The binder covered a mostly helical surface of the ferric uptake regulation protein from Gammaproteobacteria, an iron-responsive regulator of transcription. All structures and binding effects described here were computed, and none was measured.

Target sequence: MKHRDNHSVCIKTALSRAEKRCAEDGQRFTGLRRQVLELVWAEHKPAKAYDLLATLSSIRSGVAPTTVYRALDFLQERGLVHKIESLNAYVGCSQPDTDHCGHFLICEACSEIKEIENSRVSSWLEQAAQDEDFIIKSETVELIGLCVRCQPLHGERATP

Starting binder, a 63-residue minibinder: GTYYKFRDITATVYPLADKTYRAEVIFDGKTFTYEVEAEPDEKGNPKEFNIDDDDNYVFQPIP

Co-folded model of the target and the binder:
């Protein structure tokens, strides 16, 4: 069951991985950090920081916008969430065993995000950087377009 | 007034007492209010400020 059961399994795996990553770094996986990760995974759409703030404020006192960004940064640094820069929003990492590089297909019409894994693209980018004597510190690939569902509604099949 | 920014969050501050200010923070069009402590500049405005004593998450003045 790829649709519902896989989502539930992914969040349990994400929480287990977060515990492991924090233990490896000597960092605490606090209740707040866990709640933020759970909320990011609970949404089928990318999570915006102000929506996380709204939800967290209903559960905890004293939550500020910087509280939310601090938790998101912590999770992002450990590869547990990815920031979608074009949407200013966050998604849970569905590829936990990869090298922390996220390649995303973003539908500009409905905002659906699909994470894809393509090690060949990452390898070519690494080679291109080596050819320039450049050390890659981070890599983000966002491909903006139309998902199959939105293409007929926007007539893009006829676009030059 | 002087305006401040942290990422996509903006703020305006108002003096309350010595080195104490009321920060009106705007996030996604909604206003949140916090009481903050900060070192003043020569005009009495905060040089910068944080809400929860975390120097990595600091509002900086907008030029």

On the target, A49, Y50 and L53 lay on one helix, and a loop through G62, V63 and A64 led into another carrying P65, T66, T67, Y69, R70 and D73. Each variant was made from, and compared with, the best design so far, called the template.

## Variant 1: D52W

D52W ranked far worse and was discarded. In the template, the binder's loop residue D52 formed a salt bridge with target R70. Tryptophan removed the charge and added much bulk, either of which may have mattered; the variant could not be docked reliably.

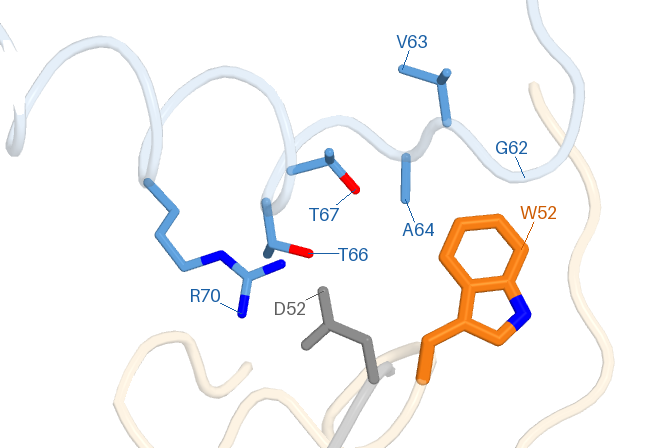
D52W near target T66, T67 and R70, with the old side chain gray, the new one orange and target residues blue. The close-ups each come from a single predicted structure, whose polar contacts are dashed; the text goes by what most predictions agree on, which may be fewer bonds.

## Variant 2: R7K

Computed binding went down sharply with R7K. The binder's R7, in a loop, had lain against target Y69 and paired with D73. Lysine keeps the charge but lacks arginine's flat guanidinium group. With no dependable model of the complex, the cause stayed uncertain, and R7 remained.

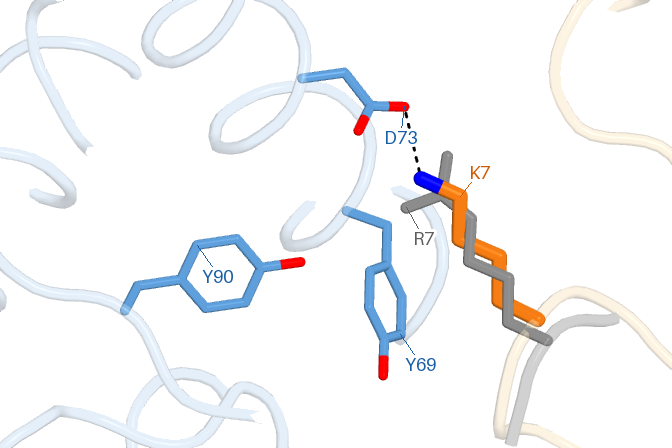
R7K with target Y69, D73 and Y90.

## Variant 3: F32R

F32R ranked better and became the template. On the binder's fourth strand, both the phenylalanine and the arginine touched target L53, the latter plausibly through its aliphatic stem. Elsewhere, binder Y57 lost contact with target Y69. These contacts did not explain the gain.

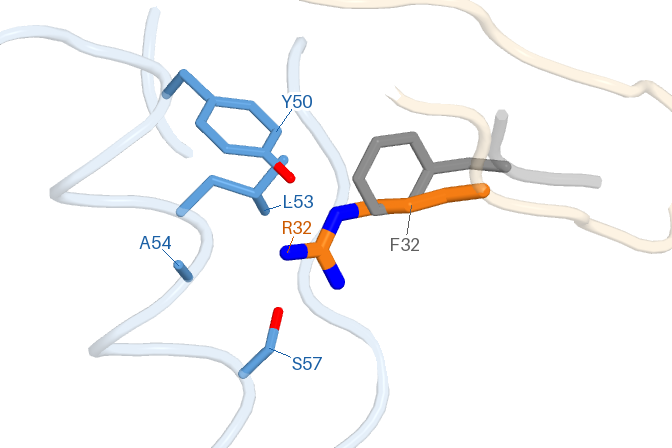
F32R with target Y50, L53, A54 and S57.

## Variant 4: R32L

A second swap there, R32L, was predicted to be beneficial and was carried forward. Where arginine had rested on target L53, leucine only grazed Y50, L53 and P65. Binder F59 also lost contact with target T66, and binder D28 came close to the like charge of target D51. A compact hydrophobic residue may have suited the strand, but the contacts offered no clear reason.

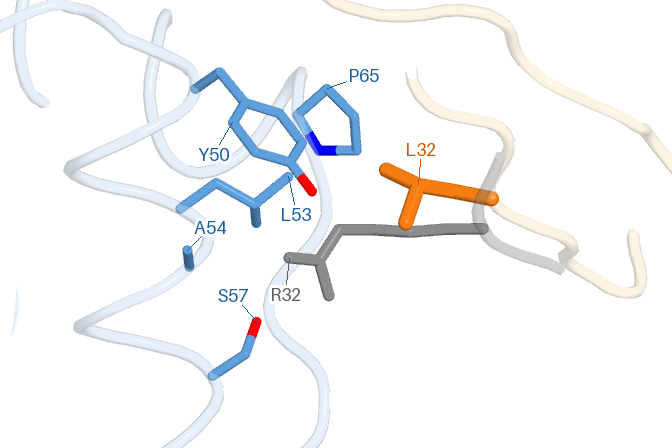
R32L with target Y50, L53 and P65.

## Variant 5: Y57F

Y57F ranked far worse, so tyrosine stayed. From its binder loop, Y57 had touched target T66, R70 and D73 and hydrogen-bonded to D73. Phenylalanine kept those neighbours and added Y69, but lost the hydrogen bond. The hydroxyl therefore seemed important, probably as a partner for the target's carboxylate.

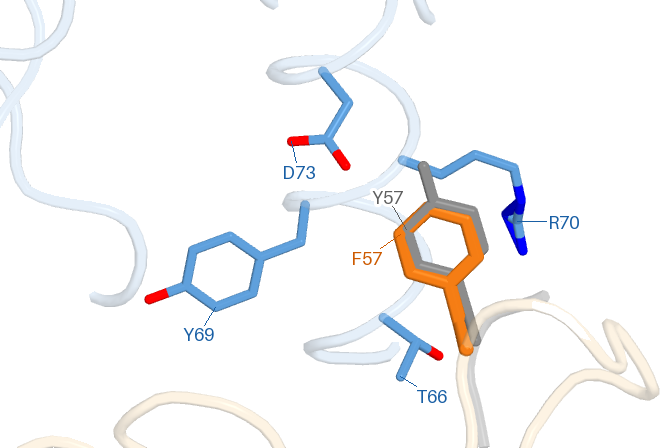
Y57F with target T66, Y69, R70 and D73.

## Variant 6: I9A and D28N

Together, I9A and D28N raised computed binding and gave a new template. On the binder's second strand, alanine kept isoleucine's contact with target P65 but no longer reached Y69. In the loop, N28 stayed against target Y50 without the like-charge approach to D51.

The surrounding interface shifted too. Binder D8 gained packing against Y69, V25 met P65, and Y34 left P65 and hydrogen-bonded to the backbone of V63. Binder K30 lost Y50, while D52 gave up its salt bridge to R70 and now hydrogen-bonded to T66 and T67. Less repulsion or a better fit could have helped, but neither swap was tested alone.

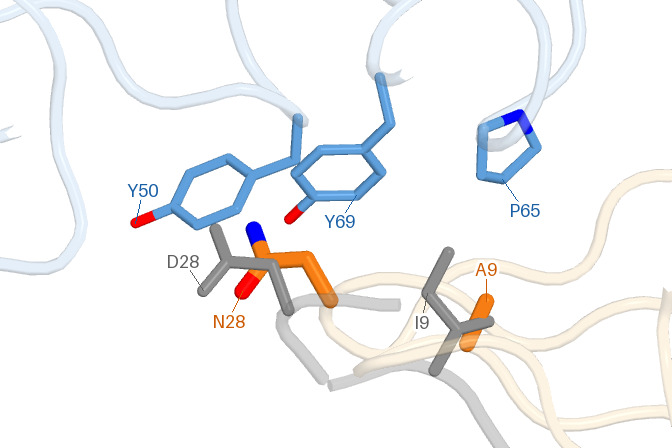
I9A and D28N with target Y50, P65 and Y69.

## Variant 7: R7K

On this template, R7K was predicted to be neutral and was not adopted. Lysine stayed against target Y69 but lost the salt bridge to D73. That bridge thus appeared dispensable here, and the same swap's heavy cost in variant 2 seemed to depend on the rest of the interface.

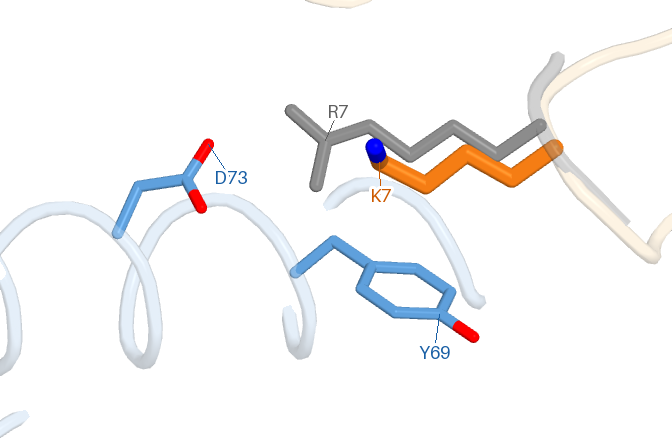
R7K with target Y69 and D73.

## Variant 8: Y34W and D52M

Combining Y34W with D52M was predicted to be strongly deleterious, and the template stood. Binder Y34, on the fourth strand, had lain along target V63 and A64 and bonded to the V63 backbone, while D52 bonded to T66 and T67. Tryptophan lacks the hydroxyl and methionine the carboxylate, but no reliable complex emerged, and the two effects could not be separated.

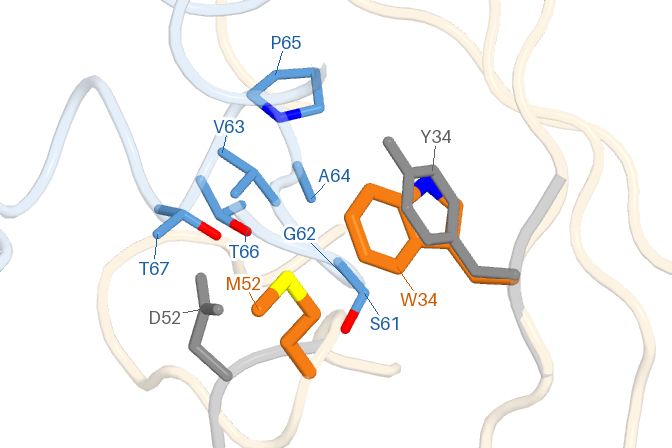
Y34W and D52M, laid onto the template's pose, with target V63, A64, T66 and T67.

## Variant 9: D54E

D54E left computed binding essentially unchanged, and aspartate was retained. Both acids lay against target R70 and formed a salt bridge with it. The binder loop and the flexible arginine presumably absorbed the extra methylene.

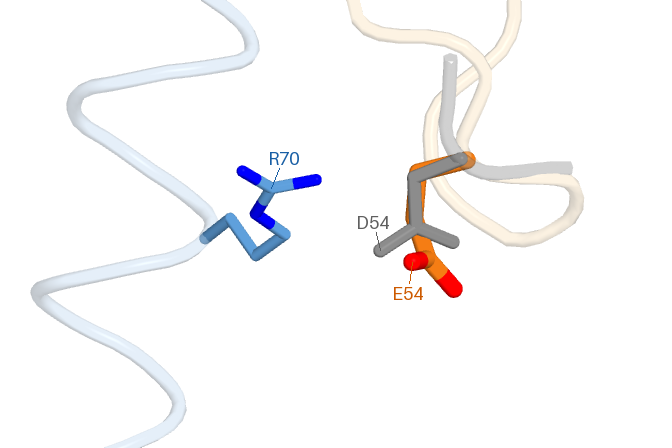
D54E with target R70.

## Variant 10: D52T

D52T ranked about level with the template and was not kept. Threonine touched target T66 and T67 without aspartate's hydrogen bonds to them or to the T67 backbone. Neither those bonds nor the charge seemed essential on this template, at least with a small replacement.

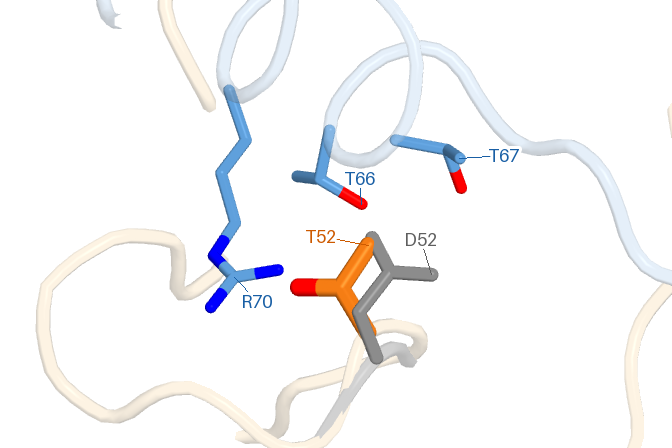
D52T with target T66, T67 and R70.

## Variant 11: L32H

The swap L32H was predicted to be neutral, so leucine remained. In this template, binder L32 touched target P65, whereas histidine touched L53 instead. Trading one modest contact for another apparently mattered little.

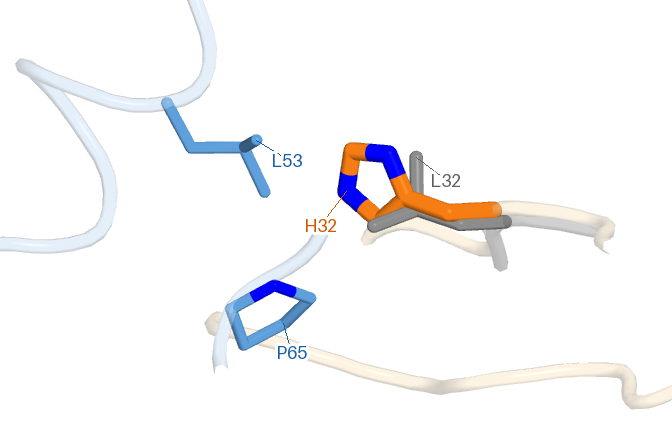
L32H with target L53 and P65.

## Variant 12: L32W and Y34L

Computed binding dropped steeply for L32W with Y34L, and both were set aside. Binder W32 met target L53 in place of P65. L34 lost the tyrosine's hydrogen bond and packing at V63, and only brushed A64. Losing that hold on the target loop was a plausible cause, though tryptophan's bulk could also have contributed.

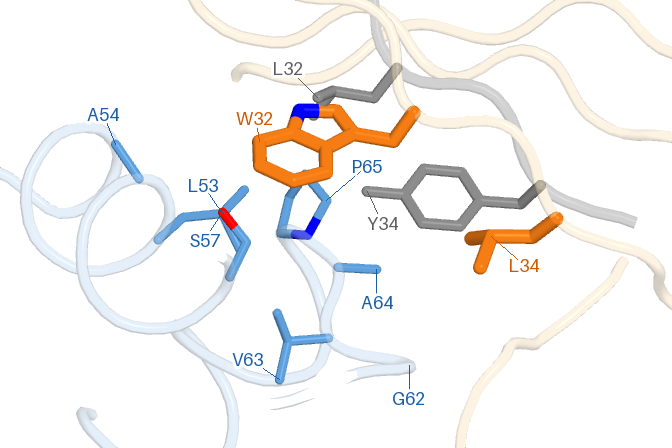
L32W and Y34L with target L53, V63, A64 and P65.

## Variant 13: F27R

F27R ranked far below the template and was dropped. Binder F27, on the third strand, had sat among target A49, Y50, L53, P65 and Y69, spanning both helices. The variant had no trustworthy bound model, but a charged side chain would probably fit poorly in this largely nonpolar patch.

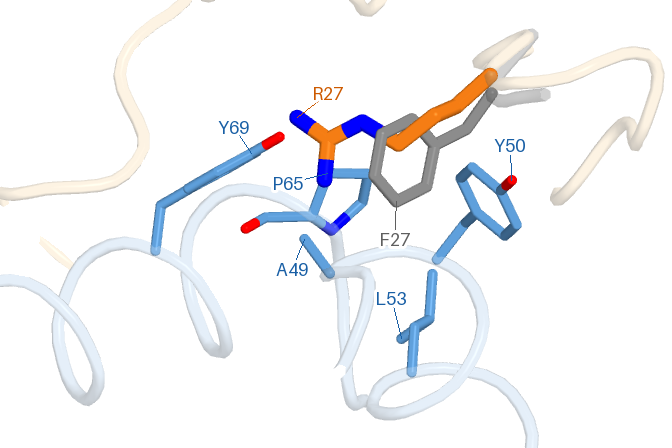
F27R, laid onto the template's pose, with target A49, Y50, L53, P65 and Y69.

## Variant 14: Y34D and D52E

With Y34D and D52E, computed binding went down a long way, and the template was unchanged. Aspartate would probably fall short of the binder tyrosine's contacts with target V63 and A64, and glutamate might crowd T66 and T67. The complex could not be placed with confidence, and either swap could have been responsible.

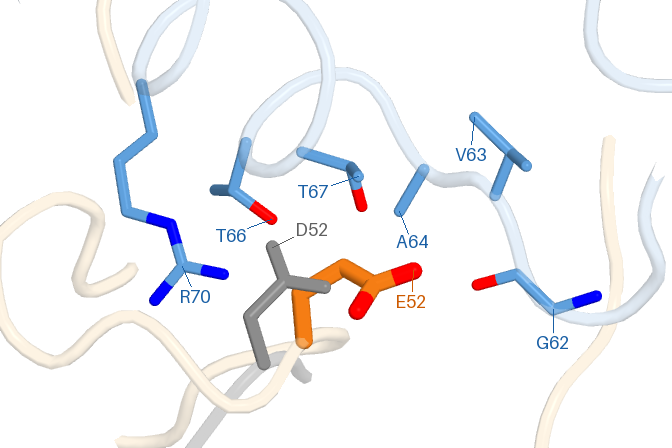
D52E from this pair, laid onto the template's pose, with target A64, T66, T67 and R70.

## Variant 15: F6T

F6T was predicted to be highly deleterious and was not taken further. On the binder's first strand, F6 had covered target T66 and Y69. No credible bound arrangement was found, but a small polar threonine would be expected to leave much of that surface uncovered.

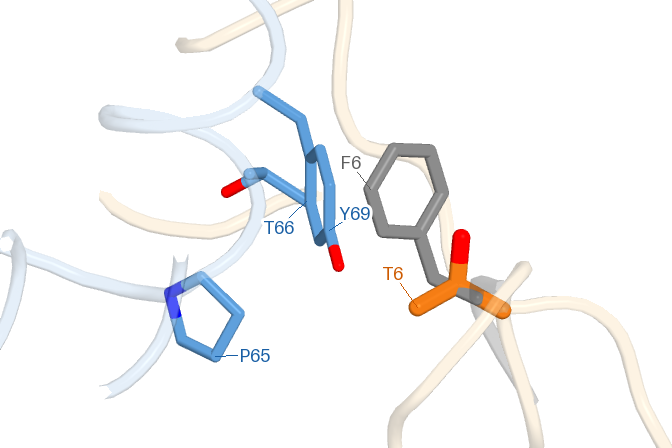
F6T, laid onto the template's pose, with target P65, T66 and Y69.

## Variant 16: Y57L

Y57L ranked much worse, and tyrosine again stayed. Leucine still touched target T66 and R70 but lost all contact with D73, and binder V25 came away from P65. As with phenylalanine, the missing hydrogen bond to D73 was the likeliest explanation.

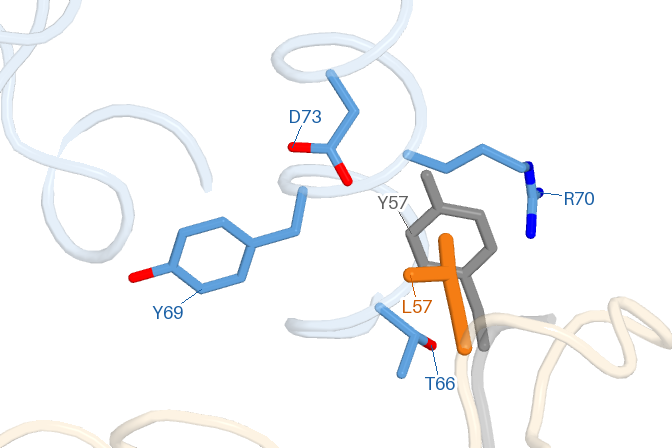
Y57L with target T66, Y69, R70 and D73.

## Variant 17: F27L and D54Q

The pair F27L and D54Q sharply lowered computed binding and was discarded. Leucine offered less surface than binder F27 to the patch between the target helices, and glutamine could not preserve D54's salt bridge with R70. The docking was unreliable, and the share of each swap was unknown.

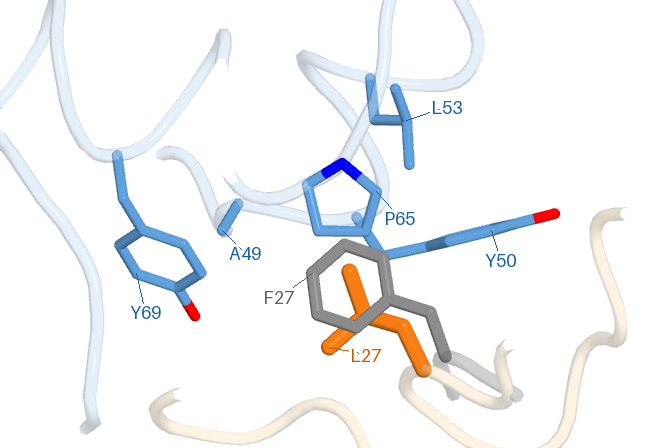
F27L from this pair, with target A49, Y50, L53, P65 and Y69.

## Variant 18: F6M and F27N

F6M with F27N ranked far worse, leaving the template in place. The binder lost both phenylalanine rings that had flanked target Y69, and no convincing complex was obtained. Polar asparagine seemed ill suited to the nonpolar patch, but methionine's effect at position 6 could not be judged separately.

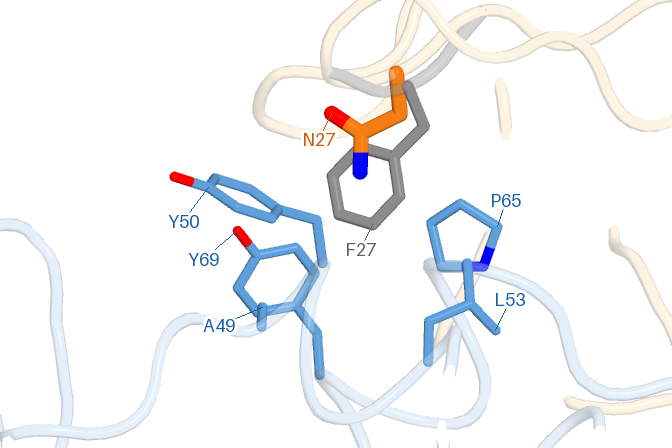
F27N from this pair, laid onto the template's pose, with target A49, Y50, L53, P65 and Y69.

## Variant 19: I51F

I51F made no clear difference to computed binding and was not adopted. Both side chains reached from a binder loop to target A64, and binder K30 regained contact with Y50. There seemed to be room for a ring, but no advantage to it.

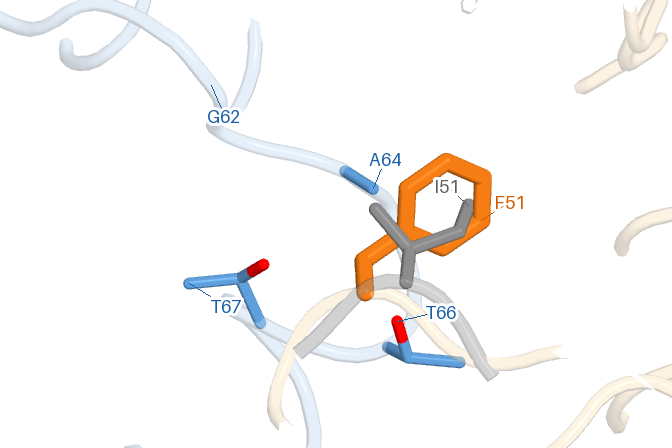
I51F with target G62, A64, T66 and T67.

## What the target wants

The best design was variant 6, carrying I9A, D28N and F32L relative to the start. It ranked far better than the starting binder, with a confidently predicted interface.

Final sequence: GTYYKFRDATATVYPLADKTYRAEVIFNGKTLTYEVEAEPDEKGNPKEFNIDDDDNYVFQPIP

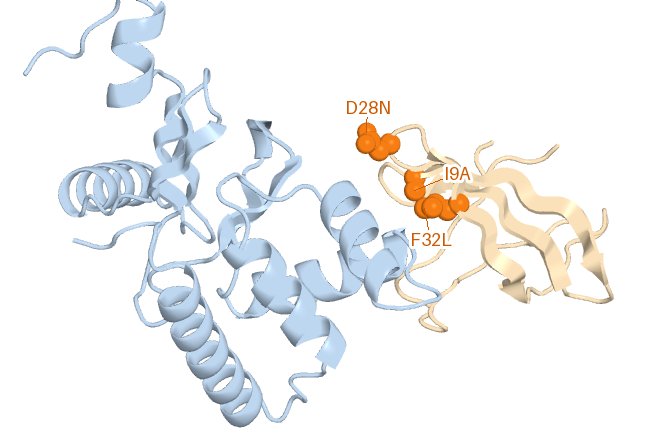
The final complex, with the target pale blue, the binder pale orange and the side chains that differ from the start as orange spheres.

The predictions favored aromatic residues at the heart of the binder's interface: F27 between the target helices, F6 over T66 and Y69, and Y57 with its hydroxyl directed at D73. They also supported keeping Y34 against the target loop, although it was only ever replaced alongside another swap.

Other binder positions were more permissive. Position 54 took either acid opposite R70, 52 took aspartate or threonine, 51 isoleucine or phenylalanine, and 32 leucine or histidine. Arginine was the safer choice at 7, since lysine was tolerated on only one template. Small A9 and uncharged N28 were favored as a pair. The changes to avoid, on these predictions, were a positive charge at 27, a small polar residue at 6, loss of the hydroxyl at 57 and a bulky tryptophan at 52.